# Substitutions in a minibinder against a HEPN domain-containing protein

The target is a HEPN domain-containing protein from Nitrospirota.

Target sequence: MKERLMQARESMEEAKLLHKEKVGNKLVLAKLYHAMIYCLFALFRIKEIGHLTHADIIERFEKEYVMPGFFDASILKVLRHVYDLTHECDCEHMPVPADDDIRLTMQTAEEFITQTENCFKKM

Starting binder: LMEEYRAFAREARKLARNARDRRIVEFWLREFRKGVERAEREHGSSPAERAKVIRLSAVVLRGILTLINQ

Computed backbone of the complex, before any changes:
């Protein structure tokens, strides 16, 4: 559990570094996505993904955390958007994310990490 | 800066075991190359800039490994 949250925070810091050094918004977005997926791994206590796909885990998140109201639907909306952008195999067709999209995704990833940490504090 | 990028890219490509891995590796390398080319045009290839490329390569490597190992 704590390992996955540490990985999420590390990915967040790496996204900020790539953004600061102007490497490119596609990689920044990819790191932000990694931060959010590590939050999901923490919530579902996944040590190894096995045969689960990211789509499977995101669907579970919707059913078990978003639909019951534990997490805001806006987090899921951003998560799905970023999943779609980062899982198109031919990156030539991926649009370059705008700076405003990066800012929103950074904010959302931070909120996701914080809310995930809070889930474990109440245990 | 491109010398450091090419050395990293050569090693990173060895991580790919199948077509899926190769797509992941090539995406990260292609986008990283664009950033390195820009940095070289704008700042040159000082020891400080080379060290920065090496540091950023570690971030890119972790990004690749995150996806390959899932």
């Amino acid at each position: 559990m704590k390992e996955r949250l540490m990985q999420a925070r590390e990915s967040m810091e790496e996204a900020k570094l790539l953004h600061k050094e102007k490497v490119g918004n596609k990689l920044v977005l990819a790191k932000l996505y990694h931060a959010m997926i590590y939050c999901l791994f923490a919530l579902f206590r996944i040590k190894e993904i096995g045969h689960l796909t990211h789509a499977d885990i995101i669907e579970r998140f919707e059913k078990e955390y978003v639909m019951p109201g534990f997490f805001d639907a806006s987090i899921l909306k951003v998560l799905r958007h970023v999943y779609d952008l980062t899982h198109e195999c031919d990156c030539e067709h991926m649009p370059v994310p705008a700076d405003d999209d990066i800012r929103l995704t950074m904010q959302t990833a931070e909120e996701f990490i914080t809310q995930t940490e809070n889930c474990f504090k109440k245990m | 800066l491109m010398e450091e990028y090419r050395a990293f890219a050569r090693e990173a490509r060895k991580l790919a075991r199948n077509a899926r891995d190769r797509r992941i590796v090539e995406f990260w390398l292609r986008e990283f190359r664009k950033g390195v080319e820009r940095a070289e045009r704008e700042h040159g290839s000082s020891p400080a800039e080379r060290a920065k490329v090496i540091r950023l390569s570690a971030v890119v490597l972790r990004g690749i490994l995150t996806l390959i190992n899932q």

None of these binders has been made or tested; all structures and binding effects are predictions.

## Round 1: arginine 38 to methionine, glutamine 70 to alanine

Problem: The starting binder is the first incumbent, or best design so far. Its Arg38 hydrogen-bonds to the target's Lys22 backbone, and its terminal Gln70 to target His54. Would these substitutions make the complex more or less stable?

Solution: Far less stable, the prediction says. Met38 finds no steady partner, and Ala70 only grazes target Ile49 and His54. Losing the hydrogen bonds probably hurts, though either substitution could dominate.

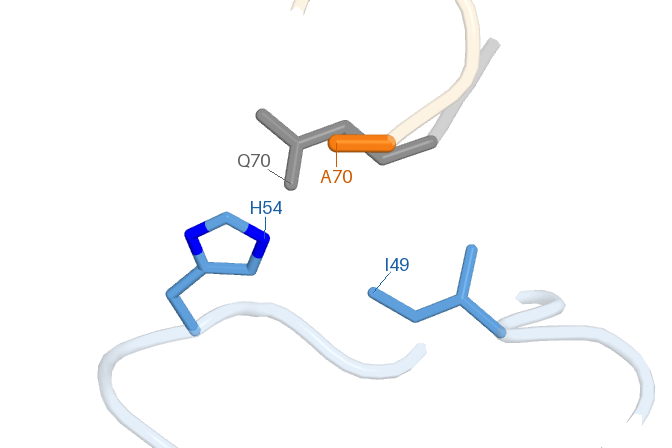
Glutamine 70 to alanine near target Ile49 and His54, with the old side chain gray, the new one orange and target residues blue. These views use one predicted model apiece and draw its polar contacts as dashes; the text counts only contacts that most of the models share.

## Round 2: glutamate 31 to aspartate, lysine 52 to phenylalanine

Problem: Binder Glu31, in helix 2, lies against target Lys26 and Leu27, forming a salt bridge with the lysine. Binder Lys52, in helix 3, pairs with target Glu21. Is this variant predicted to bind better?

Solution: No, far worse, and it cannot be placed reliably on the target. A shorter acid and a lost positive charge may disrupt both pairings.

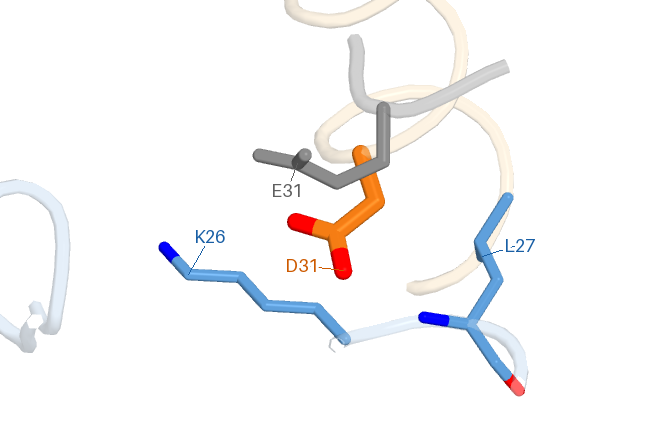
Glutamate 31 to aspartate, with target Lys26 and Leu27.

## Round 3: arginine 55 to glutamate

Problem: Binder Arg55, in helix 3, rests on target Leu17. Does reversing its charge help the binder stick?

Solution: No, predicted binding stays roughly where it was, and Arg55 remains. Glu55 also reaches Leu17, suggesting that the side chain's carbon stretch matters more than its charge.

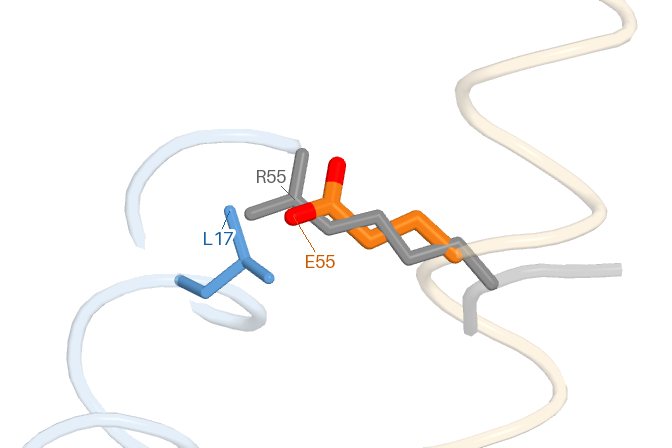
Arginine 55 to glutamate, with target Leu17.

## Round 4: tryptophan 28 to leucine

Problem: Binder Trp28, in helix 2, spans target Leu27, Ala30, Lys31 and His34. Is the leucine variant at least as good as the incumbent?

Solution: No, it is predicted to fall far short. Of those partners, Leu28 keeps only Leu27, and binder Glu31 loses its salt bridge. New contacts appear elsewhere, but leucine seems too small to replace the broad ring.

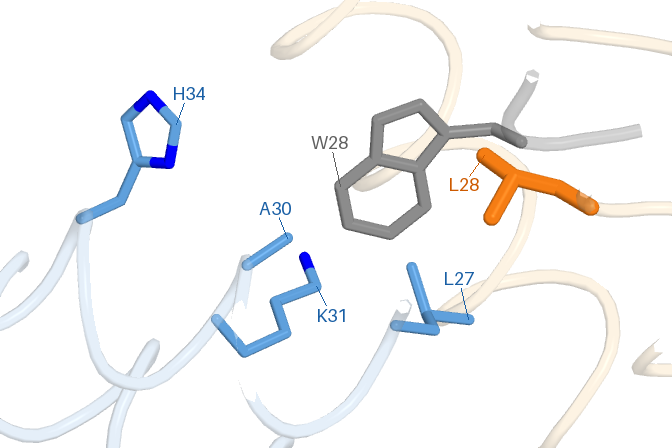
Tryptophan 28 to leucine, with target Leu27, Ala30, Lys31 and His34.

## Round 5: arginine 62 to lysine

Problem: Binder Arg62, in helix 3, forms salt bridges with target Glu10 and Glu14. What verdict describes lysine's predicted effect on binding?

Solution: Decline. Lys62 keeps both bridges, although binder Lys52 no longer nestles against target Glu21. The contacts explain little; arginine's wider charged group may suit the two acids better.

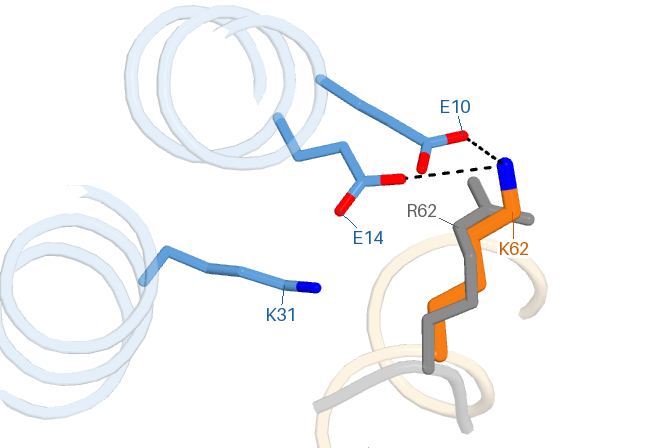
Arginine 62 to lysine, with target Glu10, Glu14 and Lys31.

## Round 6: glutamate 31 to glutamine

Problem: Binder Glu31 touches target Leu27 and pairs with target Lys26. Could its neutral counterpart cost the binder some grip?

Solution: Yes, the predicted grip loosens. Gln31 touches both residues without a salt bridge, while binder Phe27 slips off target Leu27 and Met94. In this design, the charge may help seat helix 2.

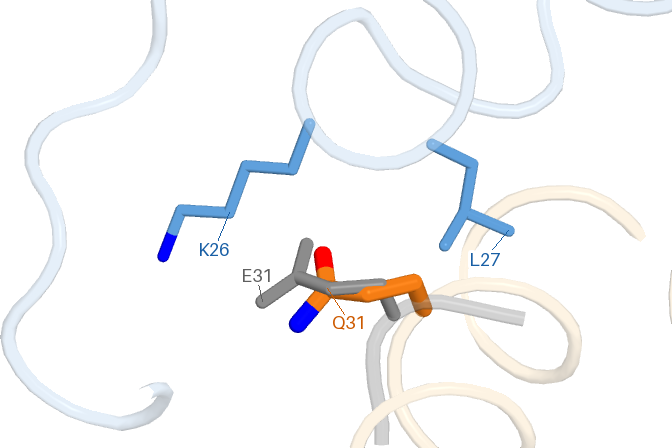
Glutamate 31 to glutamine, with target Lys26 and Leu27.

## Round 7: phenylalanine 27 to tyrosine, glutamate 31 to methionine

Problem: Binder Phe27, in helix 2, contacts target Lys26, Leu27, Cys91 and Met94, and binder Glu31 shares the first two. Would these substitutions raise or lower the complex's stability?

Solution: Predicted stability drops sharply, and no trustworthy binding arrangement emerges. The added hydroxyl may crowd the site, or methionine may be a poor stand-in for the acid.

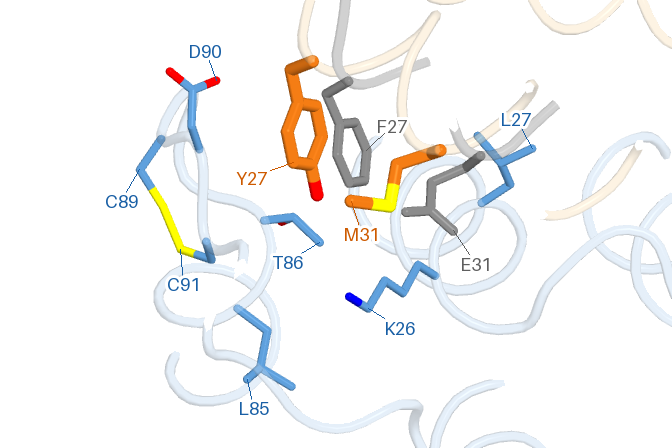
Phenylalanine 27 to tyrosine and glutamate 31 to methionine, with target residues including Lys26, Leu27 and Cys91.

## Round 8: asparagine 18 to serine, glycine 35 to alanine

Problem: Binder Asn18 sits in a loop with no lasting target contact, and binder Gly35, in helix 2, brushes target Val23. Is this variant the better binder?

Solution: Yes, it is predicted better and becomes the incumbent. Ala35 settles against Val23, while Ser18 still has no partner. Alanine plausibly fills a small gap and steadies the helix, but serine may also contribute.

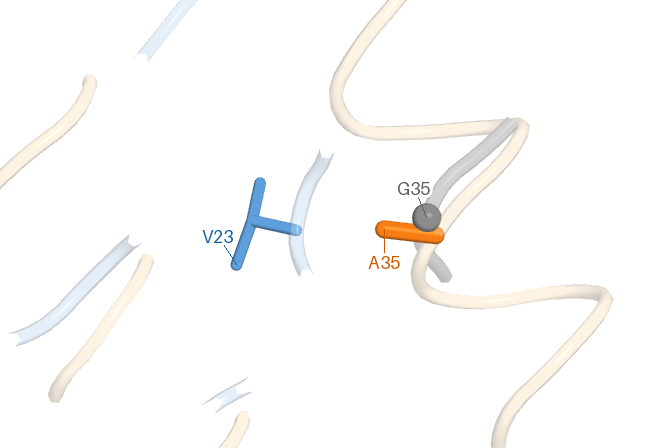
Glycine 35 to alanine, with target Val23.

## Round 9: phenylalanine 27 to methionine, arginine 55 to lysine

Problem: Binder Phe27 reaches target Lys26, Leu27, Cys91 and Met94. Binder Arg55 touches target Leu17 and now pairs with target Glu21. Do these substitutions improve binding?

Solution: No, predicted binding is about level, so the incumbent stays. Met27 keeps only Lys26 and Leu27, Lys55 keeps only Leu17, and binder Glu31 loses its salt bridge. New contacts from binder Gln70 to target His34 and His54 may compensate.

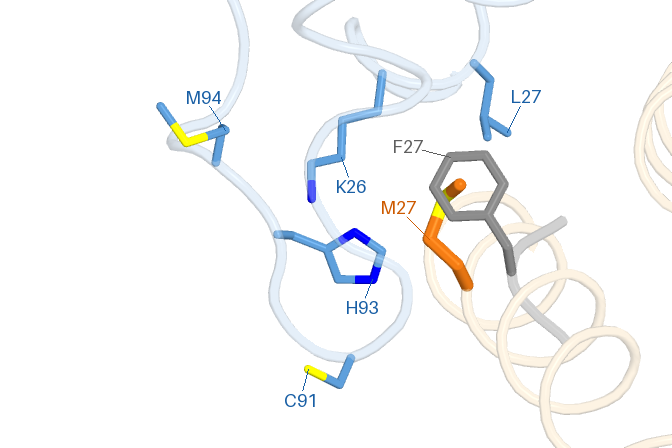
Phenylalanine 27 to methionine, with target residues including Lys26, Leu27, Cys91 and Met94.

## Round 10: arginine 55 to tyrosine, valine 59 to leucine

Problem: Binder Arg55 meets target Leu17 and Glu21. Binder Val59, a turn along helix 3, fits against target Glu14 and Leu18, and its backbone hydrogen-bonds to target Lys31. Does this variant at least match the incumbent?

Solution: No, the prediction puts it far behind. Tyr55 hardly reaches Leu17, Leu59 shifts to Leu17 and Leu18, and binder Thr66 loses its hydrogen bond to target Tyr38. The added bulk may displace helix 3.

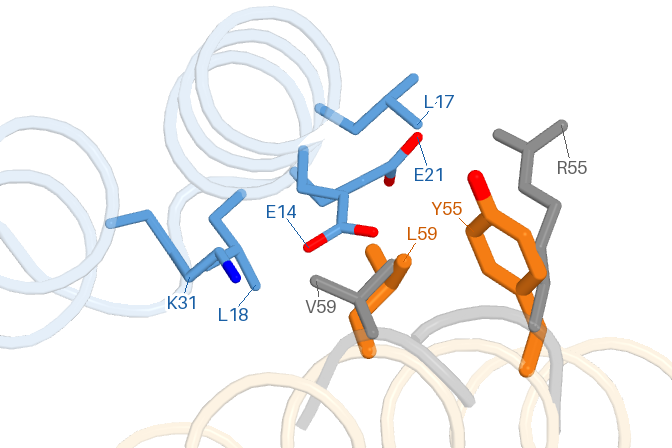
Arginine 55 to tyrosine and valine 59 to leucine, with target Glu14, Leu17, Leu18, Glu21 and Lys31.

## Round 11: arginine 30 to isoleucine, threonine 66 to leucine

Problem: Binder Arg30, in helix 2, skims target Glu92. Binder Thr66, in helix 3, touches target His34 and hydrogen-bonds to target Tyr38. What happens to predicted binding?

Solution: Decline, and a large one. Ile30 has no steady contact, and Leu66 meets both rings but its side chain cannot hydrogen-bond. The missing hydroxyl is a likely cause, though it is not tested alone.

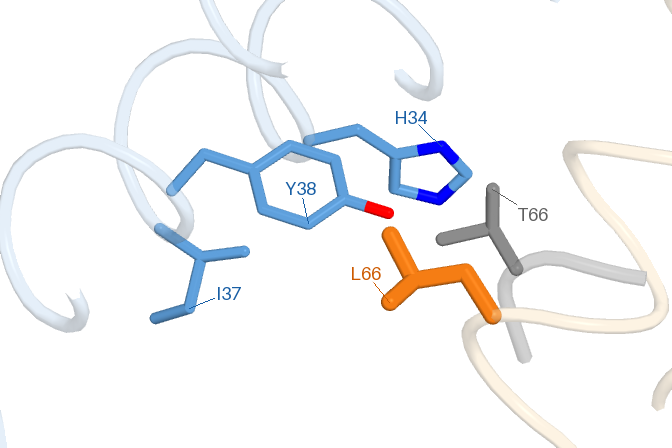
Threonine 66 to leucine, with target His34, Ile37 and Tyr38.

## Round 12: arginine 62 to glutamate

Problem: In the incumbent, binder Arg62 lies along target Glu14 and forms a salt bridge with it. Could glutamate weaken the hold?

Solution: Yes, the modelled hold weakens. Glu62 makes only glancing contact with target Glu14 and Lys31, probably because it faces acids that repel it.

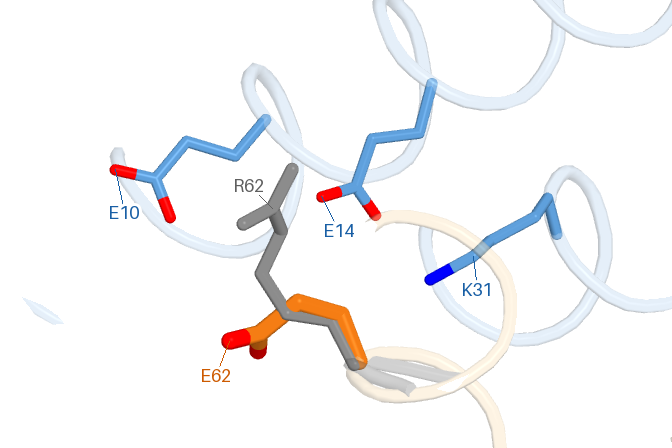
Arginine 62 to glutamate, with target Glu10, Glu14 and Lys31.

## Round 13: glutamate 31 to lysine, valine 59 to alanine

Problem: Binder Glu31 pairs with target Lys26, and binder Val59 sits against target Glu14 and Leu18. Would the substituted complex be more or less stable?

Solution: It is predicted to be far less stable, with no dependable placement of the binder. Lysine facing lysine may repel, and alanine may leave a hollow; the effects cannot be separated.

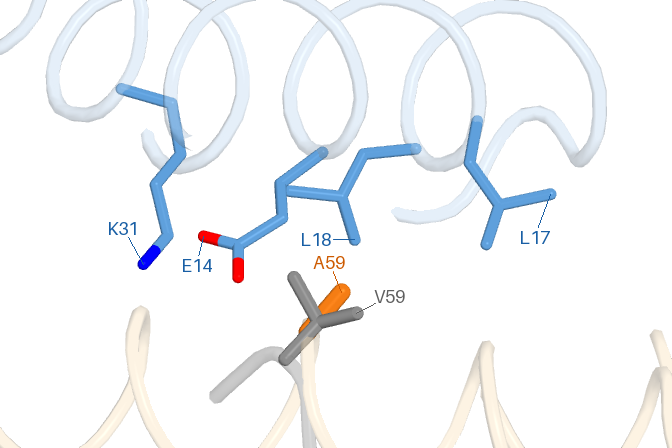
Valine 59 to alanine, with target Glu14, Leu17, Leu18 and Lys31.

## Round 14: leucine 67 to aspartate

Problem: Binder Leu67, near the end of helix 3, leans on target His34. Is the aspartate variant predicted to bind better?

Solution: Yes, and it becomes the incumbent. Asp67 hydrogen-bonds to His34, which apparently suits that polar ring better than a greasy neighbor does. The gain comes despite the loss of binder Val59's backbone bond to target Lys31.

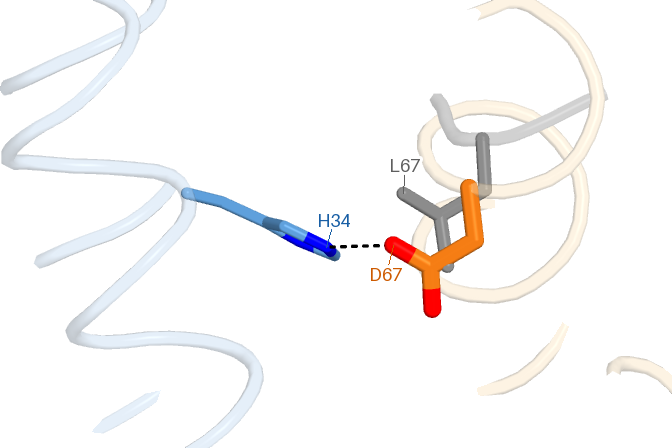
Leucine 67 to aspartate, with target His34.

## Round 15: alanine 35 to proline

Problem: Binder Ala35 sits against target Val23. Does proline make the binder stick better?

Solution: No, computed binding hardly moves, and Ala35 stays. Pro35 keeps the Val23 contact. Proline often strains a helix, but its compact nonpolar ring seems tolerated here.

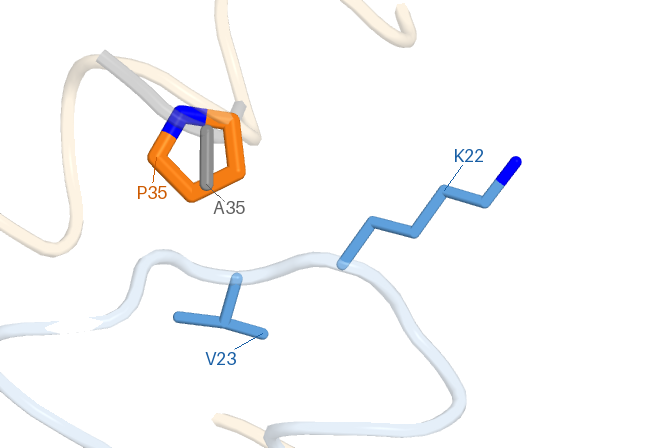
Alanine 35 to proline, with target Lys22 and Val23.

## Round 16: alanine 35 to isoleucine, arginine 38 to tyrosine

Problem: In helix 2, binder Ala35 touches target Val23, and binder Arg38 bonds to the target's Lys22 backbone. Does this variant clear the incumbent's bar?

Solution: No, it is predicted to fall short. Ile35 still meets Val23, but Tyr38 holds nothing steadily. The lost hydrogen bond may be responsible, as may isoleucine's bulk.

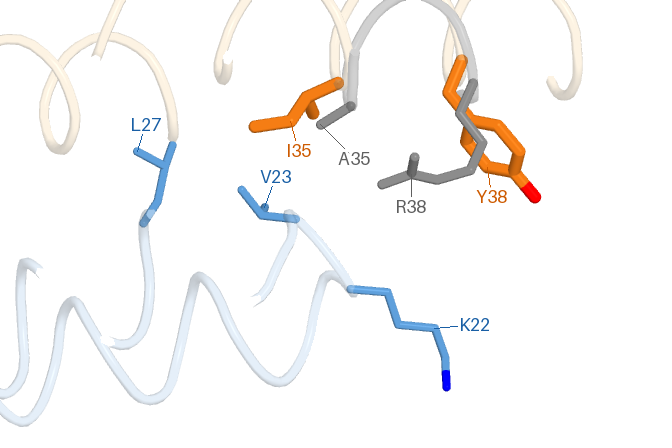
Alanine 35 to isoleucine and arginine 38 to tyrosine, with target Lys22, Val23 and Leu27.

## Round 17: glutamate 31 to glutamine

Problem: Binder Glu31 still contacts target Lys26 and Leu27, but the incumbent now carries Ser18, Ala35 and Asp67. What verdict sums up glutamine's predicted effect this time?

Solution: Negligible, so Glu31 stays. Gln31 again gives up the salt bridge, but unlike in round 6, no other contacts go with it. The improved binder may depend less on this charge.

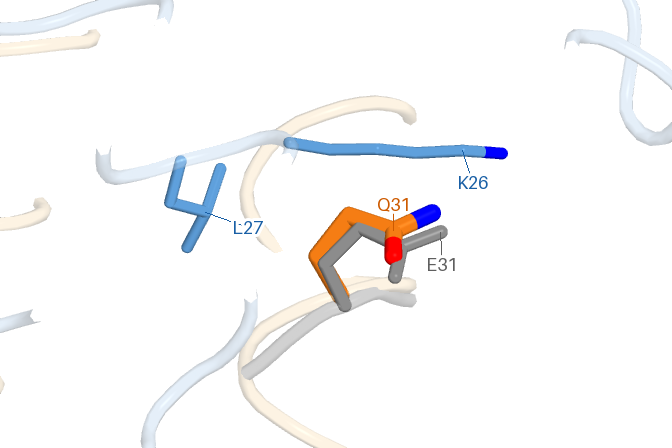
Glutamate 31 to glutamine, with target Lys26 and Leu27.

## Round 18: arginine 38 to aspartate, valine 59 to leucine

Problem: Binder Arg38 bonds to the target's Lys22 backbone, and binder Val59 contacts target Glu14 and Leu18. Could these substitutions loosen the grip?

Solution: Yes, the predicted grip loosens. Asp38 has no steady partner. Leu59 adds target Leu17, but binder Arg55 and Leu56 lose it, and binder Thr66 loses its bond to target Tyr38. The resemblance to round 10 hints that leucine crowds the site.

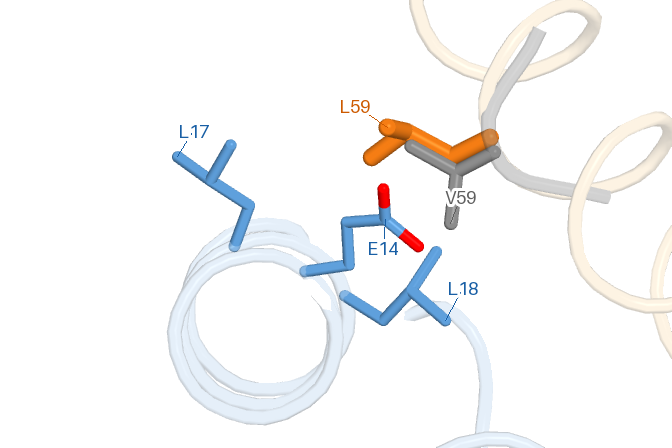
Valine 59 to leucine, with target Glu14, Leu17 and Leu18.

## Round 19: lysine 52 to arginine

Problem: Binder Lys52 forms a salt bridge with target Glu21. Would arginine give a more or less stable complex?

Solution: The two are predicted to be about equally stable, so Lys52 stays. Arg52 keeps the bridge and hydrogen-bonds to Glu21's backbone, suggesting that either positive residue serves.

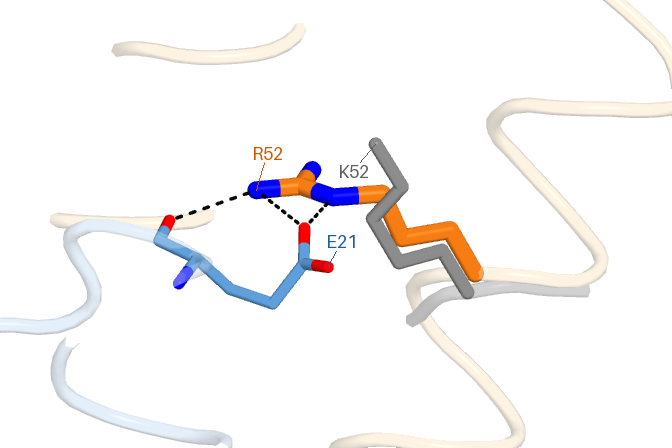
Lysine 52 to arginine, with target Glu21.

## The final design

The best design carries asparagine 18 to serine, glycine 35 to alanine and leucine 67 to aspartate. Its interface is modelled with confidence, and it is predicted to bind far better than the starting binder.

Final binder: LMEEYRAFAREARKLARSARDRRIVEFWLREFRKAVERAEREHGSSPAERAKVIRLSAVVLRGILTDINQ

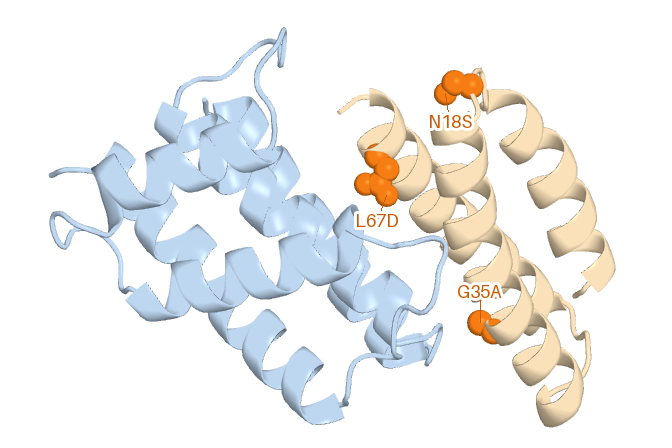
The final complex, with the target pale blue, the binder pale orange and side chains that differ from the start as orange spheres.

## What this target wants from a binder

On binder helix 2, the predictions favor a broad aromatic, Trp28, over target Leu27, Ala30, Lys31 and His34. They favor a nonpolar residue at 27 and a compact one, alanine or proline, at 35 against target Val23. Binder Glu31 suits target Lys26, although glutamine is tolerated in the improved design, and binder Arg38 supplies a hydrogen bond to the target's Lys22 backbone.

On helix 3, they favor a positive residue at 52 for target Glu21 and arginine at 62 for target Glu14. Binder Val59 fits against target Leu18, while Leu56, never varied, covers target Leu17 and Val23. Position 55 accepts either charge. The binder's end appears to need hydrogen-bonding side chains: Thr66 for target Tyr38, Asp67 for target His34 and Gln70 for target His54.

The clearest things to avoid are shrinking binder Trp28 to leucine and replacing binder Arg62 with lysine or glutamate. Designs also fare worse in the predictions when they change binder Arg38, Val59, Thr66 or Gln70, or put aspartate, methionine or lysine at 31, but those warnings rest on paired substitutions and are less certain.